# Nanobody mutations at the surface of RQC P-site tRNA stabilizing factor

The nanobody covers a patch of RQC P-site tRNA stabilizing factor where hydrophobic strand residues lie beside lysine and arginine side chains. All structures and binding effects here are computed, not measured, and may be mistaken.

Target sequence (possibly one domain of the protein): MRLDKYLKVSRLIKRRTVANEACDAGRVMINGRPAKASADIKPGDSITISFGNREVKVEVLSVQETVRKEEAKEMFRYL

Starting nanobody (VHH): QVQLQESGGGLVQAGGSLRLTCALSERLSSGITFGWFRQPPGKEREFVASLFQRIGLTHYTDSVKGRFTISRDNAENTLYLQMNSLKTEDTAVYYCAAGTSIGATEKEDFDYWGQGTQVTVSS

Folding the sequences together gives this model.
């Protein structure tokens, strides 16, 4: 699944345009490496999102196309 | 199901201060973004402030920067909005909100809403 779509579906960054801008700005990493919005992600991957001098890190648990709001929090866990 | 309840609204003179409180019915995880919105008379609900609890990330709309402070007391399960140097333009119904999107600033990013508390700033 594309990184930007994953961020939207998991509701980590609910708006895909915001997710795209974060990726284009180099604020998103997969497994410690900067990632483009088009990068593939899989279960077990680590995603890091930067907000200035702060960051959020998650582990990808599942990759599903359509999820309900309640199910989206099951797609990842915070590290 | 989580419920949010605002309190602390009222009538205040311009230049004054108020502290709004939002009580949560349940403890929520650190993966929650909290928000304050307001609805001025005859206008749509607009963003005021947000706090992503896990890393303490805050956002404020430009018109309240330096005057309003969003904060949370984890022990009391309570969200606050400290409002200083109030202006007549701050008159609105204030709503607290919660959602799971990191850095959320749009009403569509929030899933749970309080019923609102009236703040009236007189000149």
């Amino acid at each position: 699944m594309r990184l930007d779509k994953y961020l939207k579906v998991s509701r980590l960054i609910k708006r895909r345009t915001v997710a795209n801008e974060a990726c284009d700005a180099g604020r998103v990493m997969i497994n410690g490496r900067p990632a483009k919005a088009s990068a593939d992600i899989k279960p077990g991957d680590s995603i890091t999102i930067s907000f200035g001098n702060r960051e959020v890190k998650v582990e990808v648990l599942s990759v599903q196309e359509t999820v309900r709001k309640e199910e989206a929090k099951e797609m990842f866990r915070y590290l | 199901q989580v419920q949010l309840q605002e309190s602390g609204g009222g009538l205040v003179q311009a230049g004054g201060s108020l502290r709004l409180t939002c009580a949560l019915s349940e403890r929520l995880s650190s993966g929650i973004t909290f928000g304050w919105f307001r609805q001025p008379p005859g206008k749509e609900r607009e963003f005021v402030a947000s706090l992503f609890q896990r890393i303490g990330l805050t956002h404020y709309t430009d018109s309240v920067k330096g005057r309003f402070t969003i904060s949370r007391d984890n022990a009391e399960n309570t969200l606050y909005l400290q409002m200083n140097s109030l202006k007549t333009e701050d008159t609105a119904v204030y709503y607290c909100a919660a959602g799971t999107s990191i850095g959320a600033t749009e009403k569509e990013d929030f899933d749970y809403w309080g019923q609102g508390t009236q703040v009236t700033v007189s000149s």

Numbering is sequential along each chain, with no antibody scheme. Every mutation is in the binder, and each step is compared with the current lead, initially the starting nanobody.

## 1. I102V and D111R

In CDR3, Ile102 makes a backbone hydrogen bond with target Leu12 and rests against Leu12, Phe51 and Val56, while Asp111 forms a salt bridge with target Lys69. With I102V and D111R, predicted affinity falls sharply. No reliable binding position emerges. Arginine may repel Lys69, but the two mutations are not separated here.

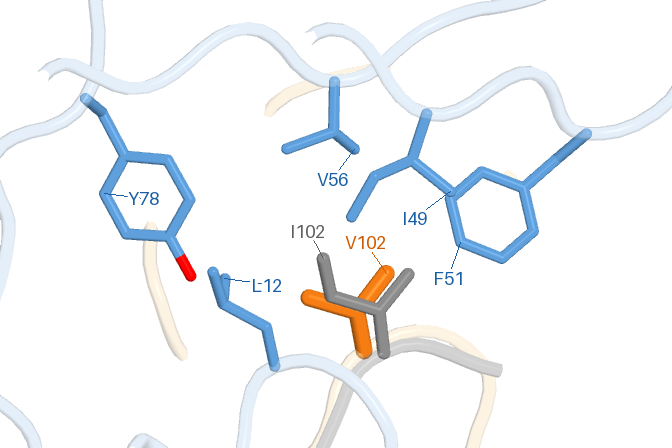
I102V near target Leu12, Phe51 and Val56, with the old side chain gray, the new one orange and target residues blue. These views use one predicted model apiece and draw its polar contacts as dashes; some don't hold up in repeat predictions, and the text doesn't count them.

## 2. F34Y

F34Y adds a hydroxyl to a CDR1 residue with no consistent target contact. Predicted affinity is essentially unchanged, and the lead stays. Tyr34 also makes no lasting contact, which probably explains the indifference.

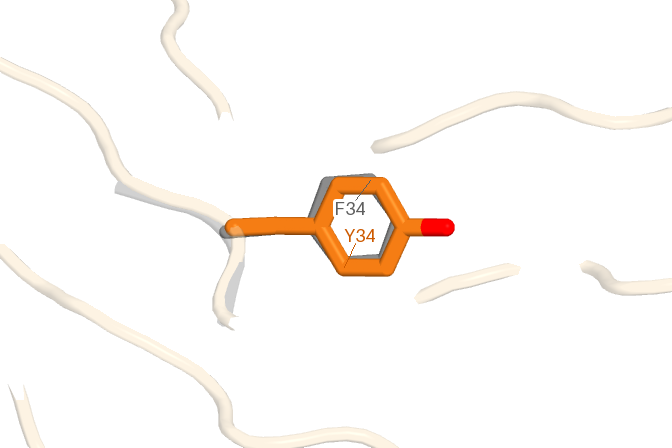
F34Y, with no target residue close enough to draw.

## 3. G31V and R54G

Gly31 in CDR1 grazes target Tyr78; Arg54 in CDR2 lies against that ring and hydrogen-bonds to the target's Leu79 backbone. G31V with R54G is expected to hurt badly. The complex cannot be modelled with confidence. Glycine removes the arginine's reach, a plausible cause, though valine may contribute.

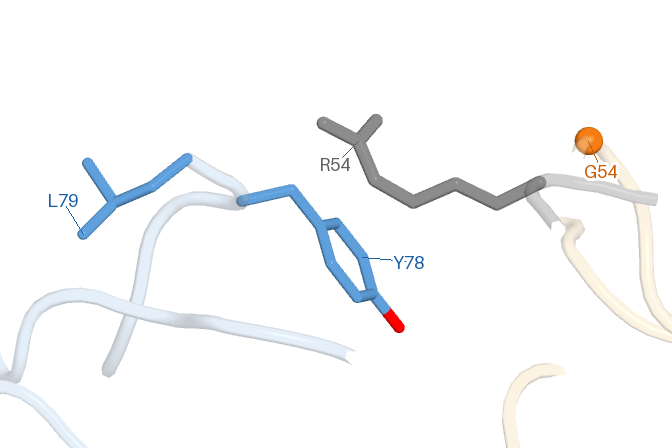
R54G laid onto the earlier design's pose, near target Tyr78 and Leu79.

## 4. G31F and T100W

G31F and T100W put aromatic rings where the binder only brushes target Tyr78 and Arg11, respectively. The variant scores far below the current lead. Its placement is uncertain, perhaps because one or both rings crowd the interface.

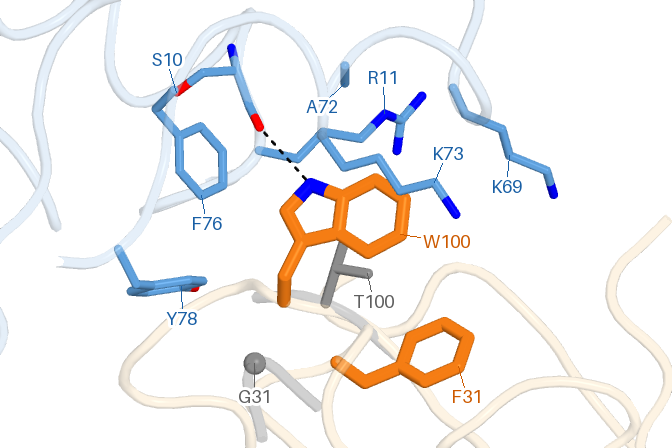
T100W and G31F near target Arg11, Lys73 and Tyr78.

## 5. L57M

L57M replaces the CDR2 leucine that sits against target Phe51. This design is predicted to bind more weakly. Methionine still reaches Phe51, but binder Ile55 loses target Glu55, and binder Ile102 loses target Val56. The longer, flexible chain may unsettle neighboring packing.

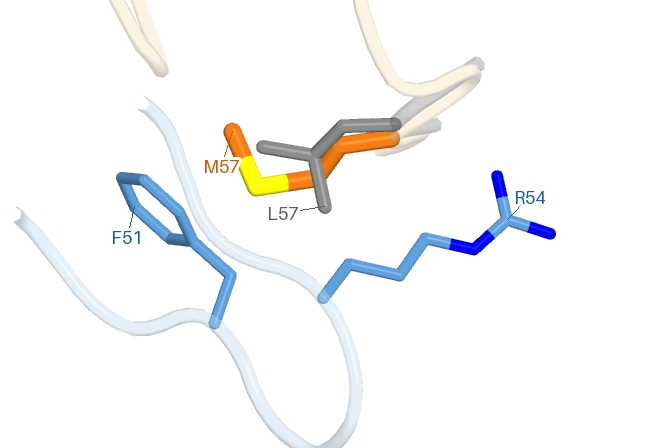
L57M beside target Phe51 and Arg54.

## 6. F52L and D111K

Phe52 in CDR2 spans target Val56 and Tyr78, and Asp111 pairs with target Lys69. F52L plus D111K is predicted to bind much more weakly. No dependable pose results. Leucine offers less surface than the ring, and lysine again sets positive charge near Lys69; either could be responsible.

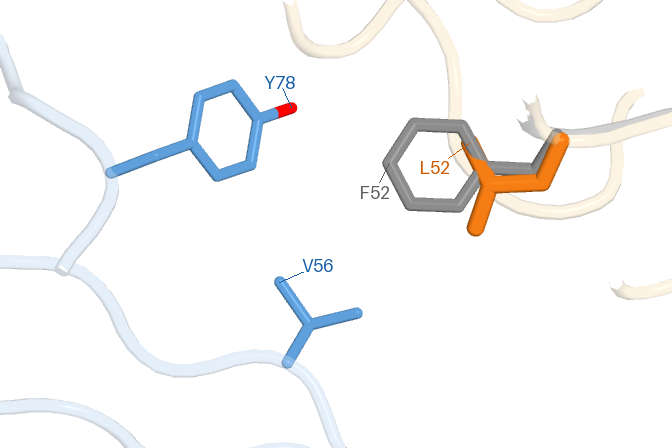
F52L laid onto the earlier design's pose, near target Val56 and Tyr78.

## 7. I55F and G56V

Ile55 and Gly56 in CDR2 both make backbone hydrogen bonds to target Arg54, and Ile55 also contacts target Glu55 and Val56. After I55F and G56V, predicted affinity drops steeply. The binding arrangement is unresolved. Added bulk may distort a backbone that must approach the target strand closely.

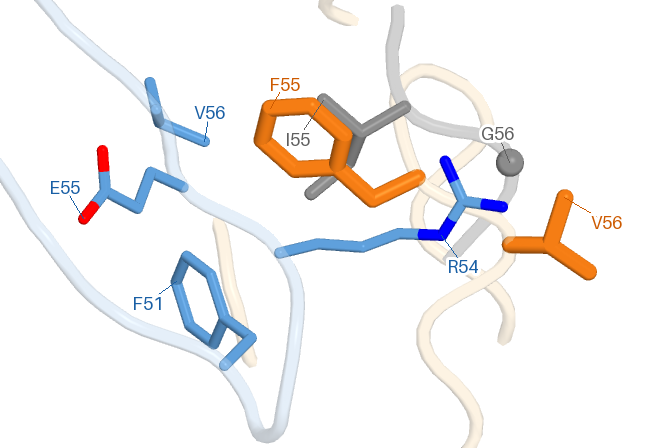
I55F and G56V beside target Arg54, Glu55 and Val56.

## 8. I55Q and G56D

I55Q and G56D put polar side chains on the same pair that bonds to target Arg54. They too are expected to hurt greatly. Again the model finds no convincing placement. Glutamine gives up hydrophobic character, and both variants at this site remove a glycine that the loop may need for its shape.

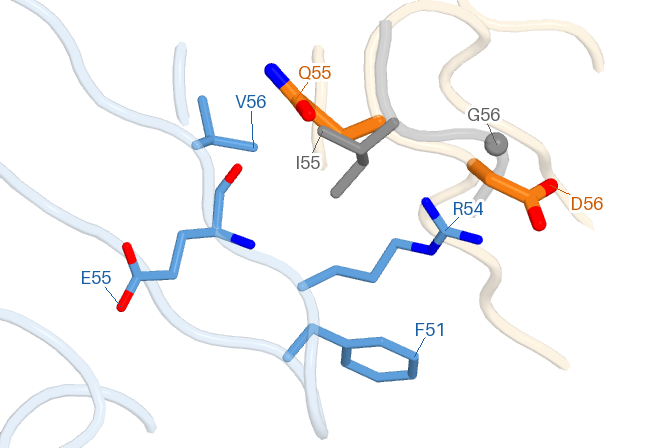
I55Q and G56D beside target Arg54, Glu55 and Val56.

## 9. R54F, S101G, E108D and D109V

R54F replaces the binder's link to target Tyr78 and Leu79. In CDR3, S101G and E108D alter residues hydrogen-bonded to target Lys14, and D109V one that skims Lys14 and Arg15. The combination scores far below the current lead. Without a trustworthy pose no single cause stands out, although side-chain hydrogen bonding and a negative charge are both sacrificed.

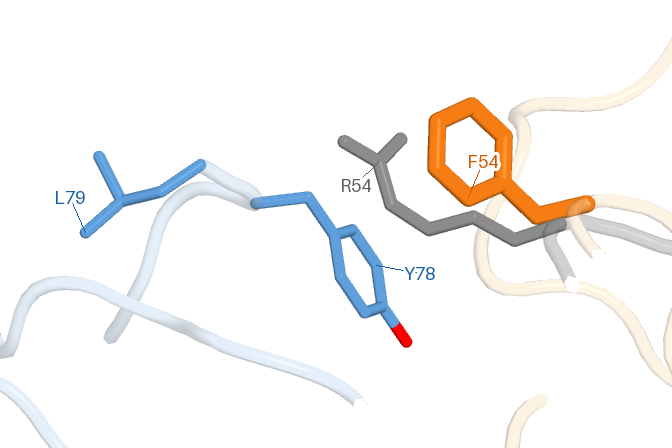
R54F laid onto the earlier design's pose, near target Tyr78 and Leu79.

## 10. T105Y

T105Y enlarges a CDR3 residue in glancing contact with target Arg15. Predicted affinity falls. The tyrosine only brushes target Arg15 and Val18, while binder Ile55 loses target Glu55. The ring apparently adds bulk without finding a snug seat.

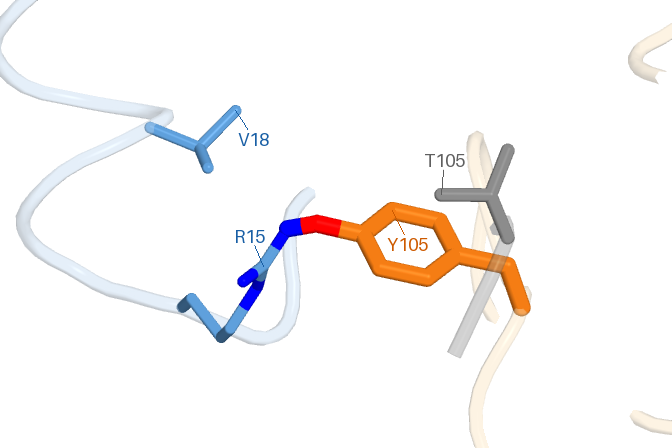
T105Y near target Arg15 and Val18.

## 11. L57W and D109N

L57W enlarges the leucine against target Phe51, and D109N neutralizes the aspartate at the fringe of target Lys14 and Arg15. Much weaker binding is predicted. No pose is well supported. Tryptophan may be too large, or the lost charge may matter beside these basic residues.

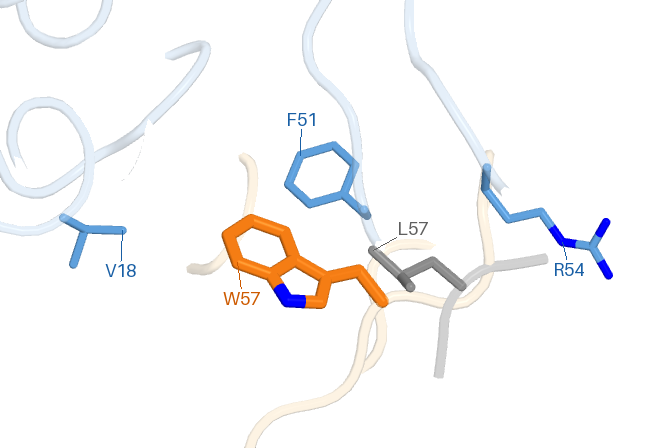
L57W near target Val18, Phe51 and Arg54.

## 12. G103Y

G103Y adds a ring at a CDR3 glycine with no regular target contact. It is expected to help, and the variant becomes the current lead. Tyr103 settles against target Val18 and Phe51, and binder Thr105 gains a hydrogen bond to target Arg15. Covering this hydrophobic surface seems to outweigh the loss of the salt bridge between binder Asp111 and target Lys69.

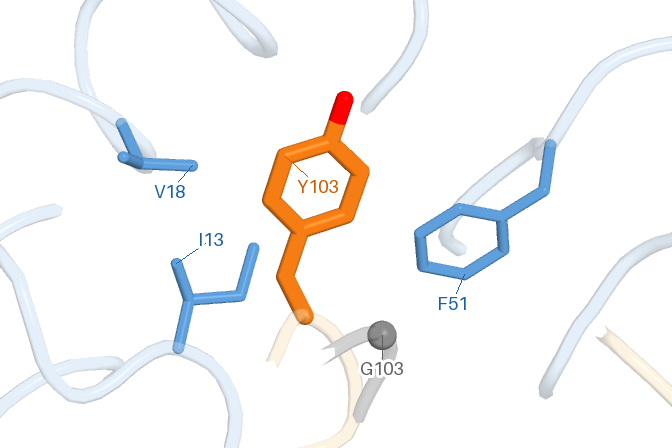
G103Y beside target Ile13, Val18 and Phe51.

## 13. E106N

In the current lead, Glu106 in CDR3 rests against target Arg15 without its original salt bridge. E106N scores about level and is not kept. Asparagine preserves the contact, suggesting that charge matters little at this position.

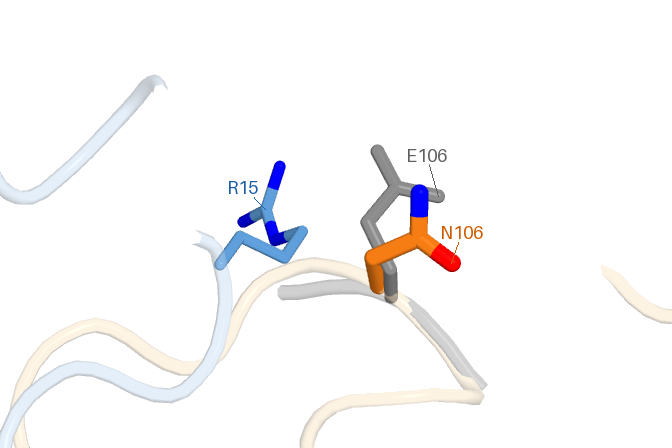
E106N beside target Arg15.

## 14. R54K and L57I

R54K and L57I are conservative changes to the binder residues meeting target Tyr78 and Leu79, and target Phe51, respectively. The pair is predicted to bind more weakly. Lysine keeps Tyr78 but loses the Leu79 hydrogen bond, and binder Gly56 no longer bonds to target Arg54. Ile57 touches target Phe51 and Arg54, and Tyr103 gains target Ala22, but the extra packing apparently cannot offset the missing bonds.

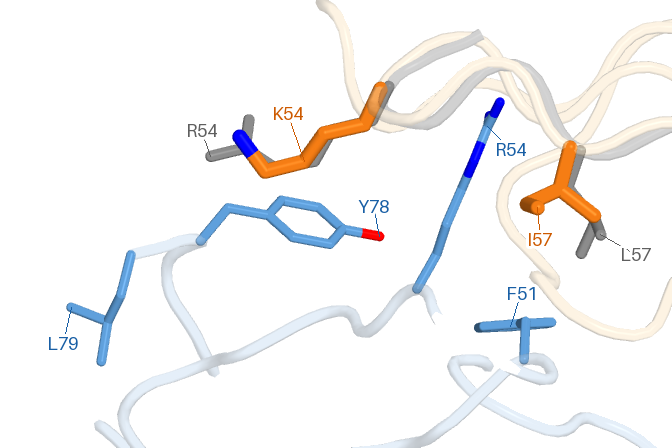
R54K and L57I near target Phe51, Arg54, Tyr78 and Leu79.

## 15. I102V and E106A

I102V shortens the residue against target Leu12, Phe51 and Val56, while E106A trims the one against target Arg15. Predicted affinity rises, and both carry forward. Val102 keeps its backbone bond and its Leu12 and Phe51 contacts, trading target Val56 for Tyr78; Ala106 still touches Arg15. Binder Ser101 shifts its hydrogen bond from the target's Lys14 backbone to that of Arg11.

The loop may seat better, though neither mutation earns the credit alone. Valine's tolerance here points toward D111R as the problem in step 1, albeit in a different background.

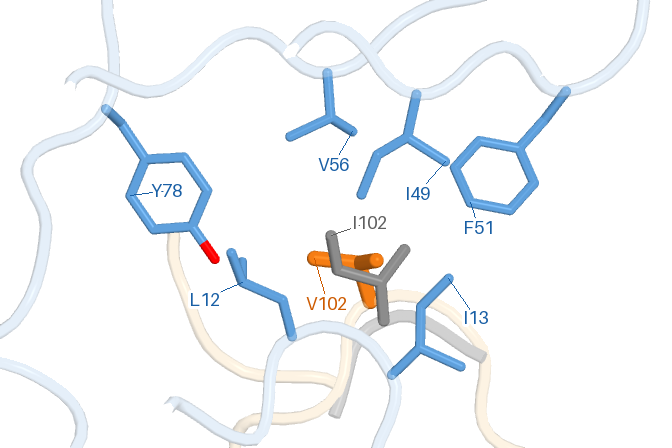
I102V among target Leu12, Phe51, Val56 and Tyr78.

## 16. S30I, G31N, I32T and T100S

S30I and I32T change CDR1 residues with no stable target contact. G31N and T100S change residues that lightly touch target Tyr78, with Thr100 also near target Arg11. The variant scores above the current lead and replaces it. Asn31 now lies against Tyr78, Ser100 grazes target Arg11, Lys73 and Tyr78, and Ile30 and Thr32 remain unengaged. Firmer contact with Tyr78 is a plausible explanation, but no mutation is isolated.

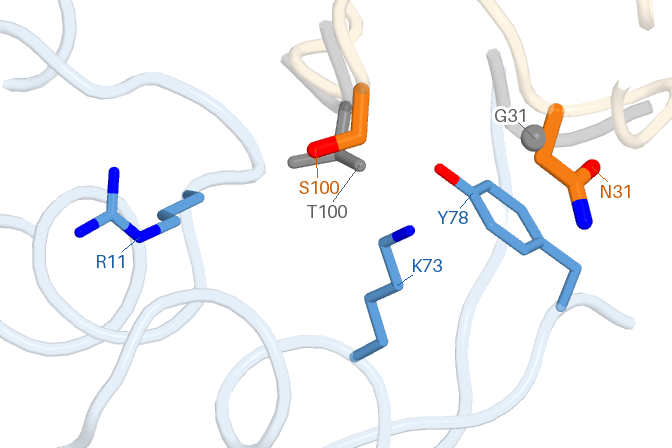
T100S and G31N near target Arg11, Lys73 and Tyr78.

## 17. Y103L

Y103L replaces the ring covering target Val18 and Phe51. It is expected to hurt, so tyrosine stays. Leucine keeps both contacts and adds target Ile13, yet binder Val102 loses target Tyr78. The broader ring may hold the loop in a better position.

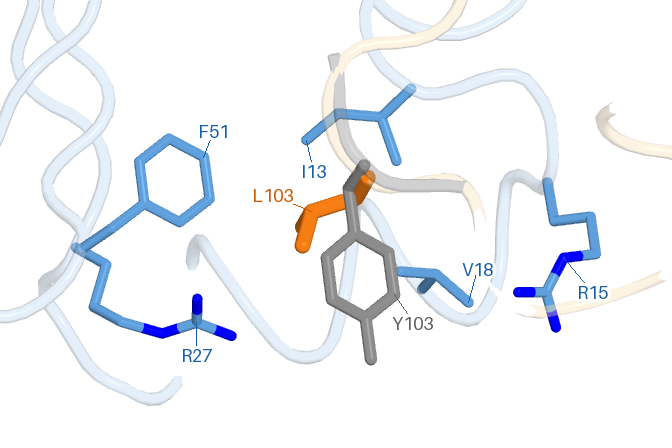
Y103L near target Ile13, Val18 and Phe51.

## What the predictions favor

The best design is that of step 16, carrying S30I, G31N, I32T, T100S, I102V, G103Y and E106A. It is predicted to bind far more tightly than the start, with a confidently modelled interface.

Final sequence: QVQLQESGGGLVQAGGSLRLTCALSERLSINTTFGWFRQPPGKEREFVASLFQRIGLTHYTDSVKGRFTISRDNAENTLYLQMNSLKTEDTAVYYCAAGSSVYATAKEDFDYWGQGTQVTVSS

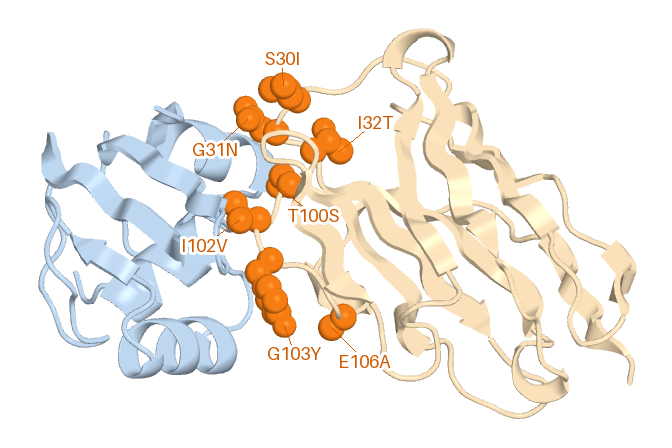
The final complex, with the target pale blue, the binder pale orange and side chains that differ from the start as orange spheres.

The predictions favor well-fitted hydrophobic cover over target Leu12, Val18, Phe51, Val56 and Tyr78. Binder Phe52, Ile55, Leu57, Val102 and Tyr103 supply it, with Asn31 also against Tyr78. The clearest single gain is tyrosine at 103, where it beats both glycine and leucine; at 57, leucine beats methionine.

Hydrogen bonds appear to anchor this core: binder Arg54 to target Leu79, Ser101 to target Arg11, and the backbones of Ile55 and Val102 to target Arg54 and Leu12. On the basic side, binder Thr105, Glu108 and Asp109 engage target Lys14 and Arg15, with Asp109 forming a salt bridge to Arg15 in the final model. Position 106 needs no charge.

The predictions argue against methionine at 57 and tyrosine at 105. On the weaker evidence of combined mutations, they also discourage positive charge at 111, large rings at 31, 57 or 100, and replacing binder Phe52, Arg54, Ile55 or Gly56.